The target was a DUF2969 domain-containing protein from Pediococcus.

Target sequence: MSRKEKKFAIEVKETNNNGTTVNEVYVNQRMIGQISQVNDKNWVASNQSGEMRVKSIDEGIQWIIAEFNLHSL

The binder was an antibody Fv, numbered here sequentially along each chain.

Starting design: VH: QVQLVQSGAEVKKPGSSVKVSCKASGGDFMRSAINWVRQAPGQGLEWMGGIIPLIDIINYAQKFQGRVTITADKSTSTAYMELSSLRSEDTAVYYCARLVSLFSLPYTDGEVWGQGTTVTVSS VL: QSVLTQPPSASGTPGQRVTISCSGSSSNINNTSVNWYQQLPGTAPKLLIYDDDERPSGVPDRFSGSKSGTSASLAISGLQSEDEADYYCAALELRTLTYVFGGGIKLTVL

Predicted starting complex, target first:
């Protein structure tokens, strides 16, 4: 693989939305999805195309990044 | 059955650089994160950084930011970790691993570690 | 310094139940998967527990994990001499998006 300026910078930002903790996922400063807490043990990861129930925030981040790769062609 | 085979031991002088290779066989190299973890003699484990080769996502521990470079070569299924400006404190065993972490796209059963590469920094 | 805190050592006798602790925060243990590693002298670490309480194939069921709030625990029942090793907790730190190991705990079997 030639690695000339093909880096993707990932950030996750925690925000509070109406008392609910939300973790927003960014690639190159563009938001590509978020993880919202449903209850103490469950979260929902979502993007422009759909959503996925997950058991942890890192599982949600993983799903969002995998979806981003598939839909970015 | 995934295997990670690392390059051999190295002896380096302070101020130099070292580049350790990690060749993967089996599994899905592009979709699996490769992480680098080091351990100085008698010390604990330190995560240095990781890369997902398919989408070229790279992240580093803050302690190593600016000194470490992690890359992947799809054509040889090999990941590399380069650490620059070596000091005696960088003497350690360096492992590559497929860790169960956010940078792992689960496609294989279980976690895999390379055999470790001893890097000794002395004058 | 580690954001995941473990006591430096613990001990037990054969047959005993020992609990090894790991303390973190809401930006790691509370909201992420906690993993546990066993490291025997001179060897690479071995994954012992993943996703807080799941065991990989080949890990005996006398090893169990649990999590409550910002604390995680590894329990070893029926302690055996081969359990003498270093044990590390690990989790993703969400504030920095970095993987973090605890400082490790040396378990001695008397």
């Amino acid at each position: 693989m030639s690695r000339k300026e093909k880096k993707f910078a990932i950030e996750v930002k925690e925000t509070n939305n109406n008392g609910t903790t939300v973790n927003e996922v960014y690639v190159n400063q563009r938001m590509i999805g978020q993880i919202s807490q449903v209850n103490d043990k469950n979260w929902v990861a979502s993007n422009q195309s759909g959503e996925m129930r997950v058991k942890s925030i890192d599982e949600g981040i993983q799903w969002i990044i995998a979806e981003f790769n598939l839909h970015s062609l | 059955q995934v295997q990670l085979v690392q390059s051999g031991a190295e002896v380096k002088k302070p101020g130099s650089s070292v580049k350790v290779s990690c060749k993967a066989s089996g599994g899905d190299f592009m979709r699996s994160a490769i992480n680098w973890v080091r351990q100085a003699p008698g010390q604990g484990l330190e995560w240095m950084g990781g890369i997902i080769p398919l989408i070229d996502i790279i992240n580093y521990a803050q302690k190593f930011q600016g000194r470490v470079t992690i890359t992947a070569d799809k054509s040889t299924s090999t990941a590399y970790m380069e650490l620059s400006s070596l000091r005696s404190e960088d003497t350690a065993v360096y492992y590559c691993a497929r860790l169960v972490s956010l940078f792992s796209l689960p496609y294989t059963d279980g976690e895999v570690w390379g055999q470790g590469t001893t890097v000794t920094v002395s004058s | 310094q580690s954001v995941l805190t473990q006591p430096p050592s613990a001990s037990g006798t054969p047959g005993q139940r020992v609990t090894i602790s790991c303390s973190g925060s809401s930006s790691n243990i509370n909201n992420t998967s906690v993993n546990w590693y066993q490291q025997l002298p001179g060897t690479a670490p071995k994954l012992l527990i993943y996703d807080d309480d799941e065991r990989p194939s080949g890990v005996p069921d006398r090893f169990s994990g649990s999590k409550s709030g910002t604390s995680a625990s590894l329990a070893i029942s029926g302690l055996q001499s081969e359990d003498e090793a270093d044990y590390y907790c690990a989790a993703l730190e969400l504030r920095t998006l970095t993987y973090v190991f605890g400082g490790g705990i040396k378990l001695t079997v008397l």

The site lay along a target helix running from I57 to S72, together with the loop just before it and a neighbouring stretch bearing F8, I10 and V12. It mixed hydrophobic surface with polar and charged side chains. All structures and binding outcomes described here were computed, and none was measured. Each variant was made from the running best and compared with it.

## Variant 1: heavy I57L and L102D

Together, heavy I57L and L102D greatly decreased the predicted affinity. Heavy I57 in CDR-H2 had rested against target F8 and I10, and heavy L102 in CDR-H3 against target I61 and I65. The variant could not be placed reliably. A charge facing hydrophobic residues was a plausible cause, but neither swap was tested alone, and both were dropped.

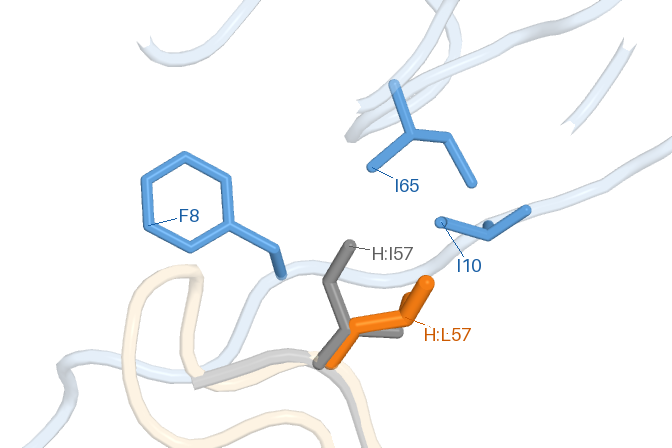
Heavy I57L overlaid on the earlier pose, with the old side chain gray, the new one orange, and target F8, I10 and I65 blue. Throughout, dashed lines are the polar contacts of just the one model drawn; the text goes by what most predictions agree on, which may be fewer bonds.

## Variant 2: light L97W

Light L97W was predicted to leave the binder holding the target much less tightly. The CDR-L3 leucine had lain against target I10 and V12, whereas the variant had no dependable binding mode. The large, rigid indole may not have fitted there. Leucine stayed.

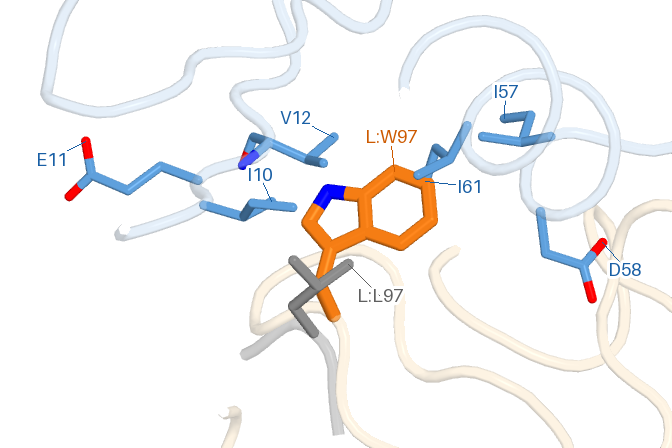
Light L97W overlaid on the earlier pose, near target I10, V12, I57 and I61.

## Variant 3: heavy P53D and light S33F

With heavy P53D and light S33F, modelled binding worsened sharply. Heavy P53 in CDR-H2 had made no lasting contact, while light S33 in CDR-L1 had hydrogen-bonded to target S56 and formed a backbone hydrogen bond with target D58. No trustworthy complex emerged. Either a reshaped heavy loop or a crowded phenyl ring could have been responsible, and neither swap was kept.

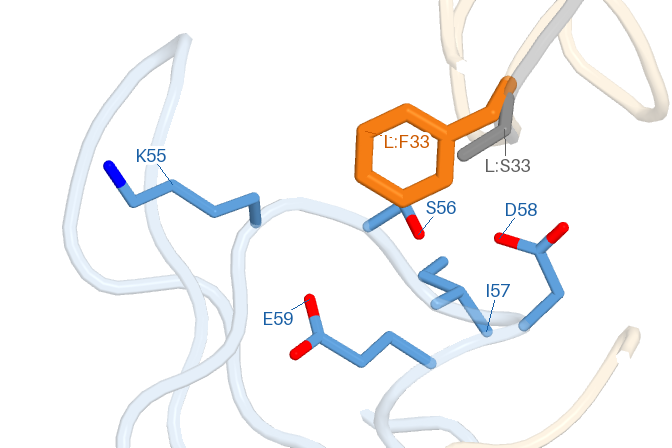
Light S33F overlaid on the earlier pose, beside target K55 through E59.

## Variant 4: light S33L

After light S33L, the predicted affinity was about the same. Leucine lost the hydrogen bond to target S56 but kept the backbone bond with D58 and leaned against K55, S56 and D58. Light D51 also gained a salt bridge to target K55. Gains and losses apparently balanced, so the start remained the running best.

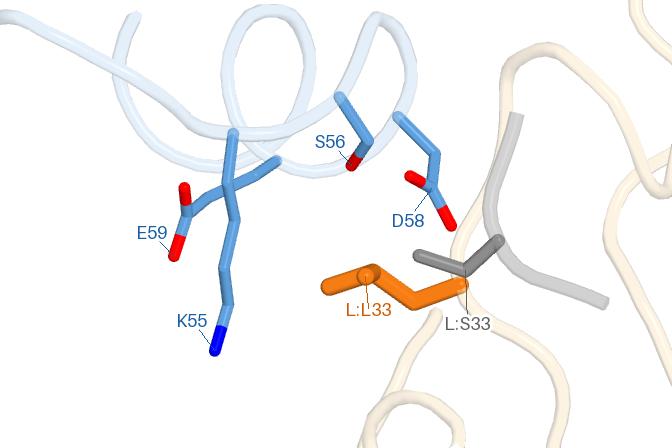
Light S33L beside target K55, S56, D58 and E59.

## Variant 5: heavy S101R

Within CDR-H3, heavy S101R increased the predicted affinity. Serine had only grazed target Q62. Arginine hydrogen-bonded to it and lay against target E59, forming a salt bridge. Its length and positive charge seemed to suit this polar, acidic part of the helix. This variant became the running best.

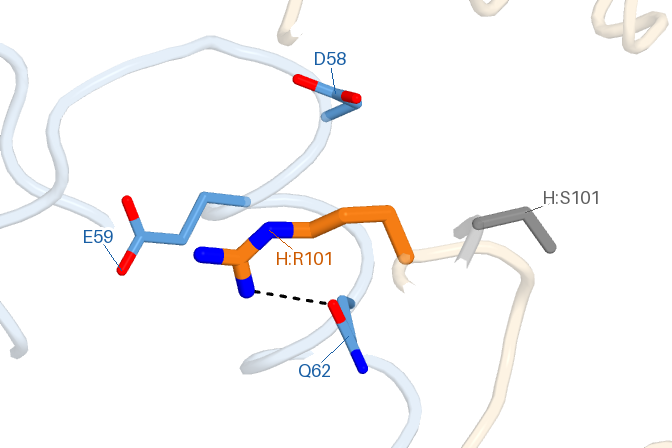
Heavy S101R near target D58, E59 and Q62, with the old binder overlaid on the new pose.

## Variant 6: heavy R101Y and light L94I

Heavy R101Y with light L94I was expected to leave binding far weaker. Tyrosine lost the salt bridge to target E59 and merely brushed Q62. In CDR-L3, isoleucine touched target I57 as leucine had. The contacts pointed toward the heavy swap, although this pair could not separate the two effects. Both were discarded.

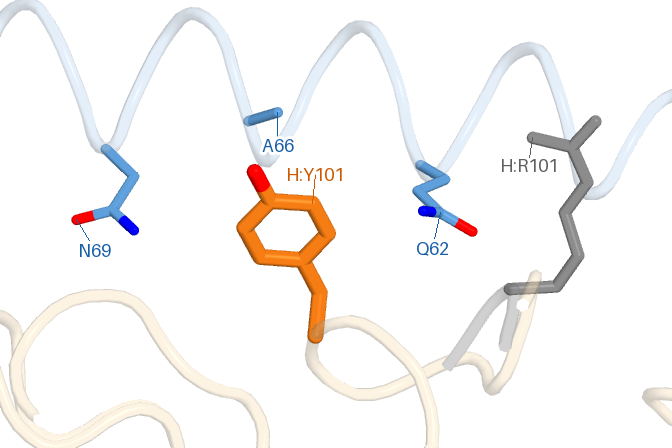
Heavy R101Y with target Q62, A66 and N69, the old binder overlaid on the new pose.

## Variant 7: heavy R101Y

With heavy R101Y alone, computed binding again worsened greatly. Arginine's links to target E59 and Q62 were removed, and the binder's position became uncertain. Tyrosine was thus sufficient for a large loss, perhaps because its stiff, neutral ring could not follow arginine's path. Arginine was retained.

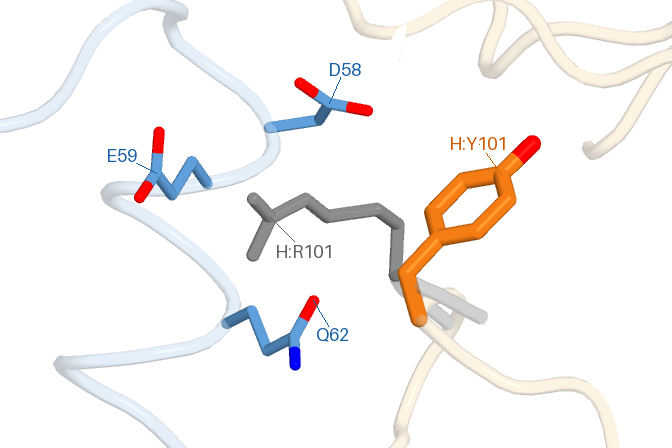
Heavy R101Y near target D58, E59 and Q62.

## Variant 8: heavy R101T and Y107L

After heavy R101T and Y107L, both in CDR-H3, the predicted affinity was lower. Heavy T101 made a backbone hydrogen bond with target Q62 but no longer reached E59. Heavy position 107 had no persistent contact before or after, making the lost salt bridge the likelier explanation. Neither swap was carried forward.

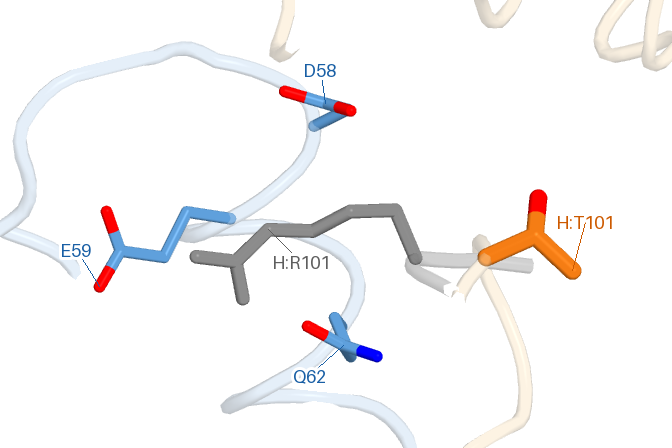
Heavy R101T near target D58, E59 and Q62.

## Variant 9: heavy R31Y and I52Y

Heavy R31Y in CDR-H1 and I52Y in CDR-H2 did not appreciably alter the predicted affinity. Both original residues had made only glancing contacts. Heavy Y31 now rested on target L70, and heavy Y52 on target I65 and N69, while heavy L54 and I55 settled against target N69 and F8, respectively. The contacts did not explain why this extra packing brought no benefit. The running best stood.

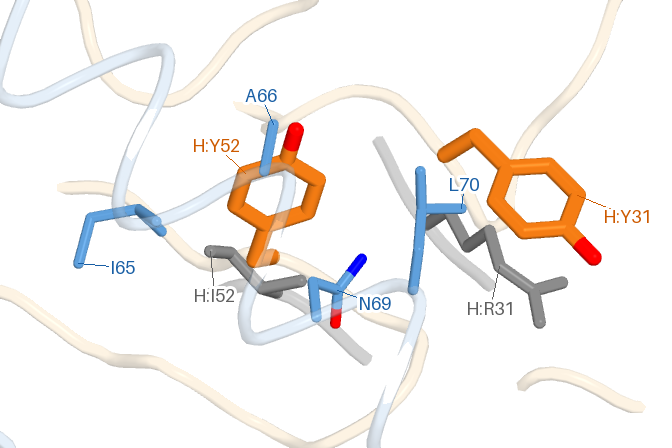
Heavy I52Y and R31Y with target I65, A66, N69 and L70.

## Variant 10: heavy R101T

On its own, heavy R101T was predicted to leave the binder less tightly bound. Threonine scarcely reached target Q62 and lost the salt bridge to E59, suggesting that a short, neutral side chain could not replace arginine. The loss in variant 8 therefore did not require heavy Y107L. Arginine stayed.

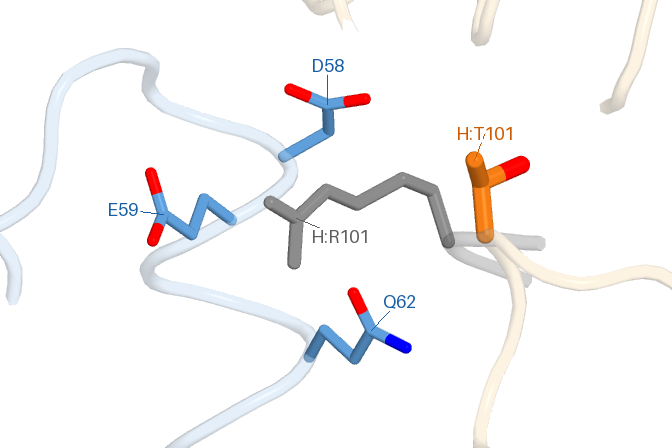
Heavy R101T beside target D58, E59 and Q62.

## Variant 11: heavy S104T

With heavy S104T in CDR-H3, modelled binding held roughly steady. Both residues formed a backbone hydrogen bond with target Q62, and the added methyl group apparently contributed little. Serine was kept.

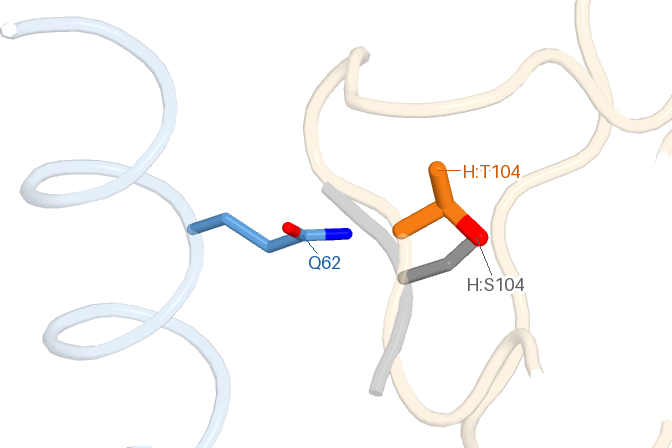
Heavy S104T beside target Q62.

## Variant 12: light L97Y

After light L97Y, the computed affinity was essentially unchanged. Leucine had covered target I10, E11 and V12 in the running best, whereas tyrosine met I10 and I61. Heavy N59 also gained contact with target A9 and a hydrogen bond to the backbone of target I10. This position could therefore accept a ring smaller than tryptophan's, at least with heavy R101 present. The swap was not adopted.

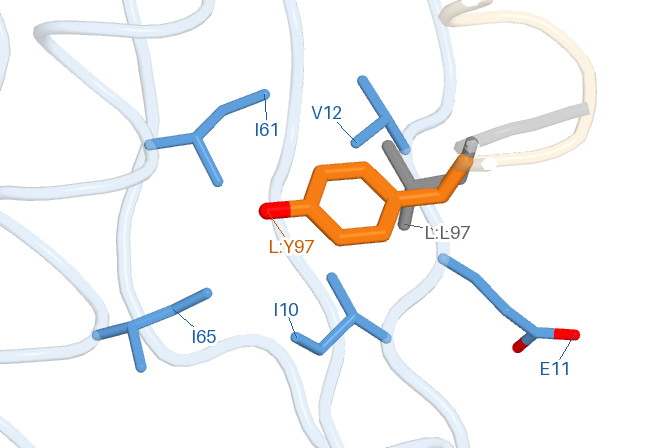
Light L97Y with target I10, E11, V12, I61 and I65.

## Variant 13: light L94S

Light L94S greatly decreased the predicted affinity. Leucine had sat against target I57, and with serine no reliable arrangement of the complex was found. The small polar side chain probably removed an important hydrophobic contact. Leucine was retained.

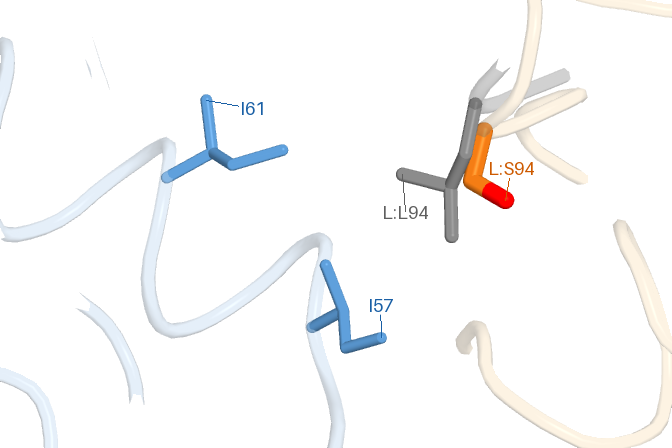
Light L94S near target I57 and I61.

## Variant 14: light S33H

Light S33H was predicted to leave the binder holding the target more tightly. Serine had hydrogen-bonded to target S56 and D58. Histidine kept the S56 bond and the backbone bond with D58, traded the other D58 bond for one to E59, and pressed against K55 and S56. It seemed to combine the packing offered by leucine with the polar bonding offered by serine. It joined heavy R101 in the running best.

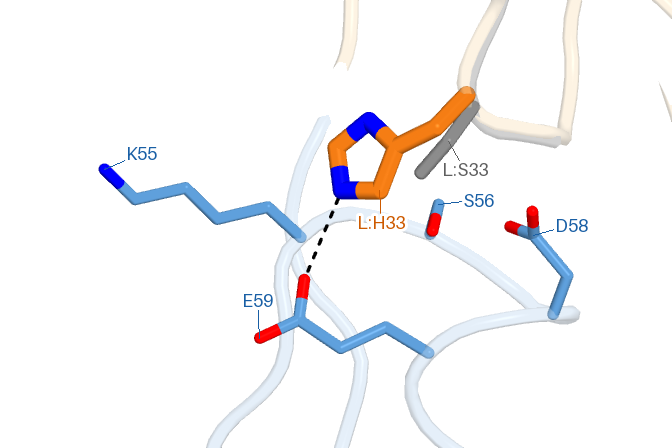
Light S33H beside target K55, S56, D58 and E59.

## Variant 15: heavy N59W and light N30R

With heavy N59W and light N30R, modelled binding improved. In CDR-H2, asparagine had only skimmed target F8, while tryptophan lay against target I10. Heavy F103 also gained contact with target I61. Light position 30 in CDR-L1 made no stable contact with either side chain. Better hydrophobic coverage was a plausible reason, but neither swap was isolated. Both entered the running best.

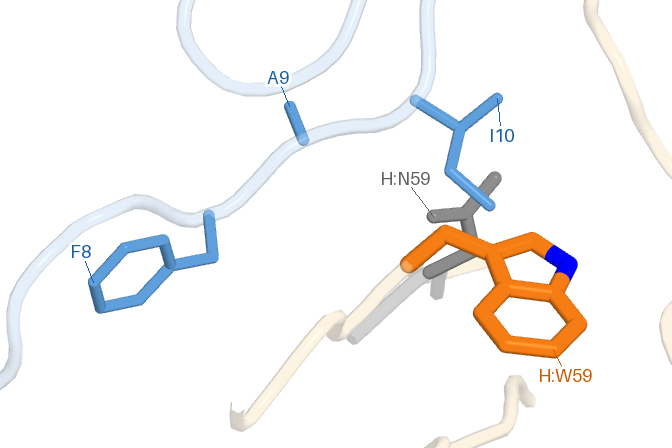
Heavy N59W beside target F8, A9 and I10.

## Variant 16: heavy R101M and light L94W

After heavy R101M and light L94W, the predicted affinity was lower. Arginine had lain along target E59 and Q62 and hydrogen-bonded to Q62, which methionine hardly reached. Light W94 preserved contact with target I57 and added a hydrogen bond to target N23, while light L97 gained contacts with target E11 and I61. Losing arginine may have outweighed these additions, although tryptophan could have carried its own cost. Both swaps were dropped.

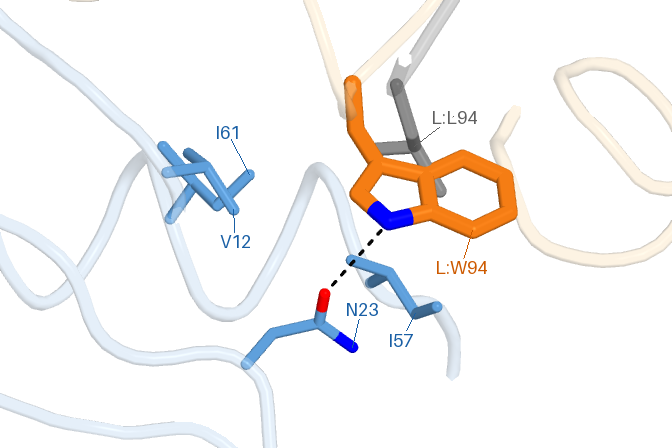
Light L94W with target V12, N23, I57 and I61.

## The final design

Variant 15 was the overall best, carrying heavy S101R and N59W with light S33H and N30R. Its predicted binding was far better than that of the start, and its interface was modelled with confidence.

Final design: VH: QVQLVQSGAEVKKPGSSVKVSCKASGGDFMRSAINWVRQAPGQGLEWMGGIIPLIDIIWYAQKFQGRVTITADKSTSTAYMELSSLRSEDTAVYYCARLVRLFSLPYTDGEVWGQGTTVTVSS VL: QSVLTQPPSASGTPGQRVTISCSGSSSNIRNTHVNWYQQLPGTAPKLLIYDDDERPSGVPDRFSGSKSGTSASLAISGLQSEDEADYYCAALELRTLTYVFGGGIKLTVL

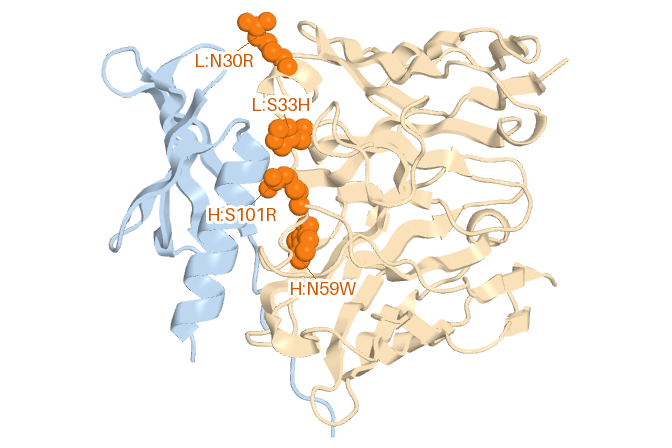
The whole final complex, with the target pale blue, the binder pale orange, and side chains differing from the start as orange spheres.

## What the predictions favored

Around the acidic start of the target helix, the predictions favored polar side chains with reach. Arginine at heavy 101 outperformed serine, threonine and tyrosine. In the final complex it still touched target E59 and hydrogen-bonded to Q62, although the earlier salt bridge was no longer seen. At light 33, histidine supplied both packing and hydrogen bonds. Backbone hydrogen bonds also tied light N31 to target I57, heavy I58 to target F8, and heavy S104 to target Q62.

On the hydrophobic surface, the favored design placed light L94 against target I57 and gathered heavy I57, W59 and F103 with light L97 around target I10. Added packing alone was no guarantee, as the tyrosines at heavy 31 and 52 showed.

The predictions argued against replacing heavy R101, shrinking light L94 to serine, or enlarging light L97 to tryptophan. Aspartate at heavy 53 or 102 and phenylalanine at light 33 also warranted caution, though each was tested only alongside another swap.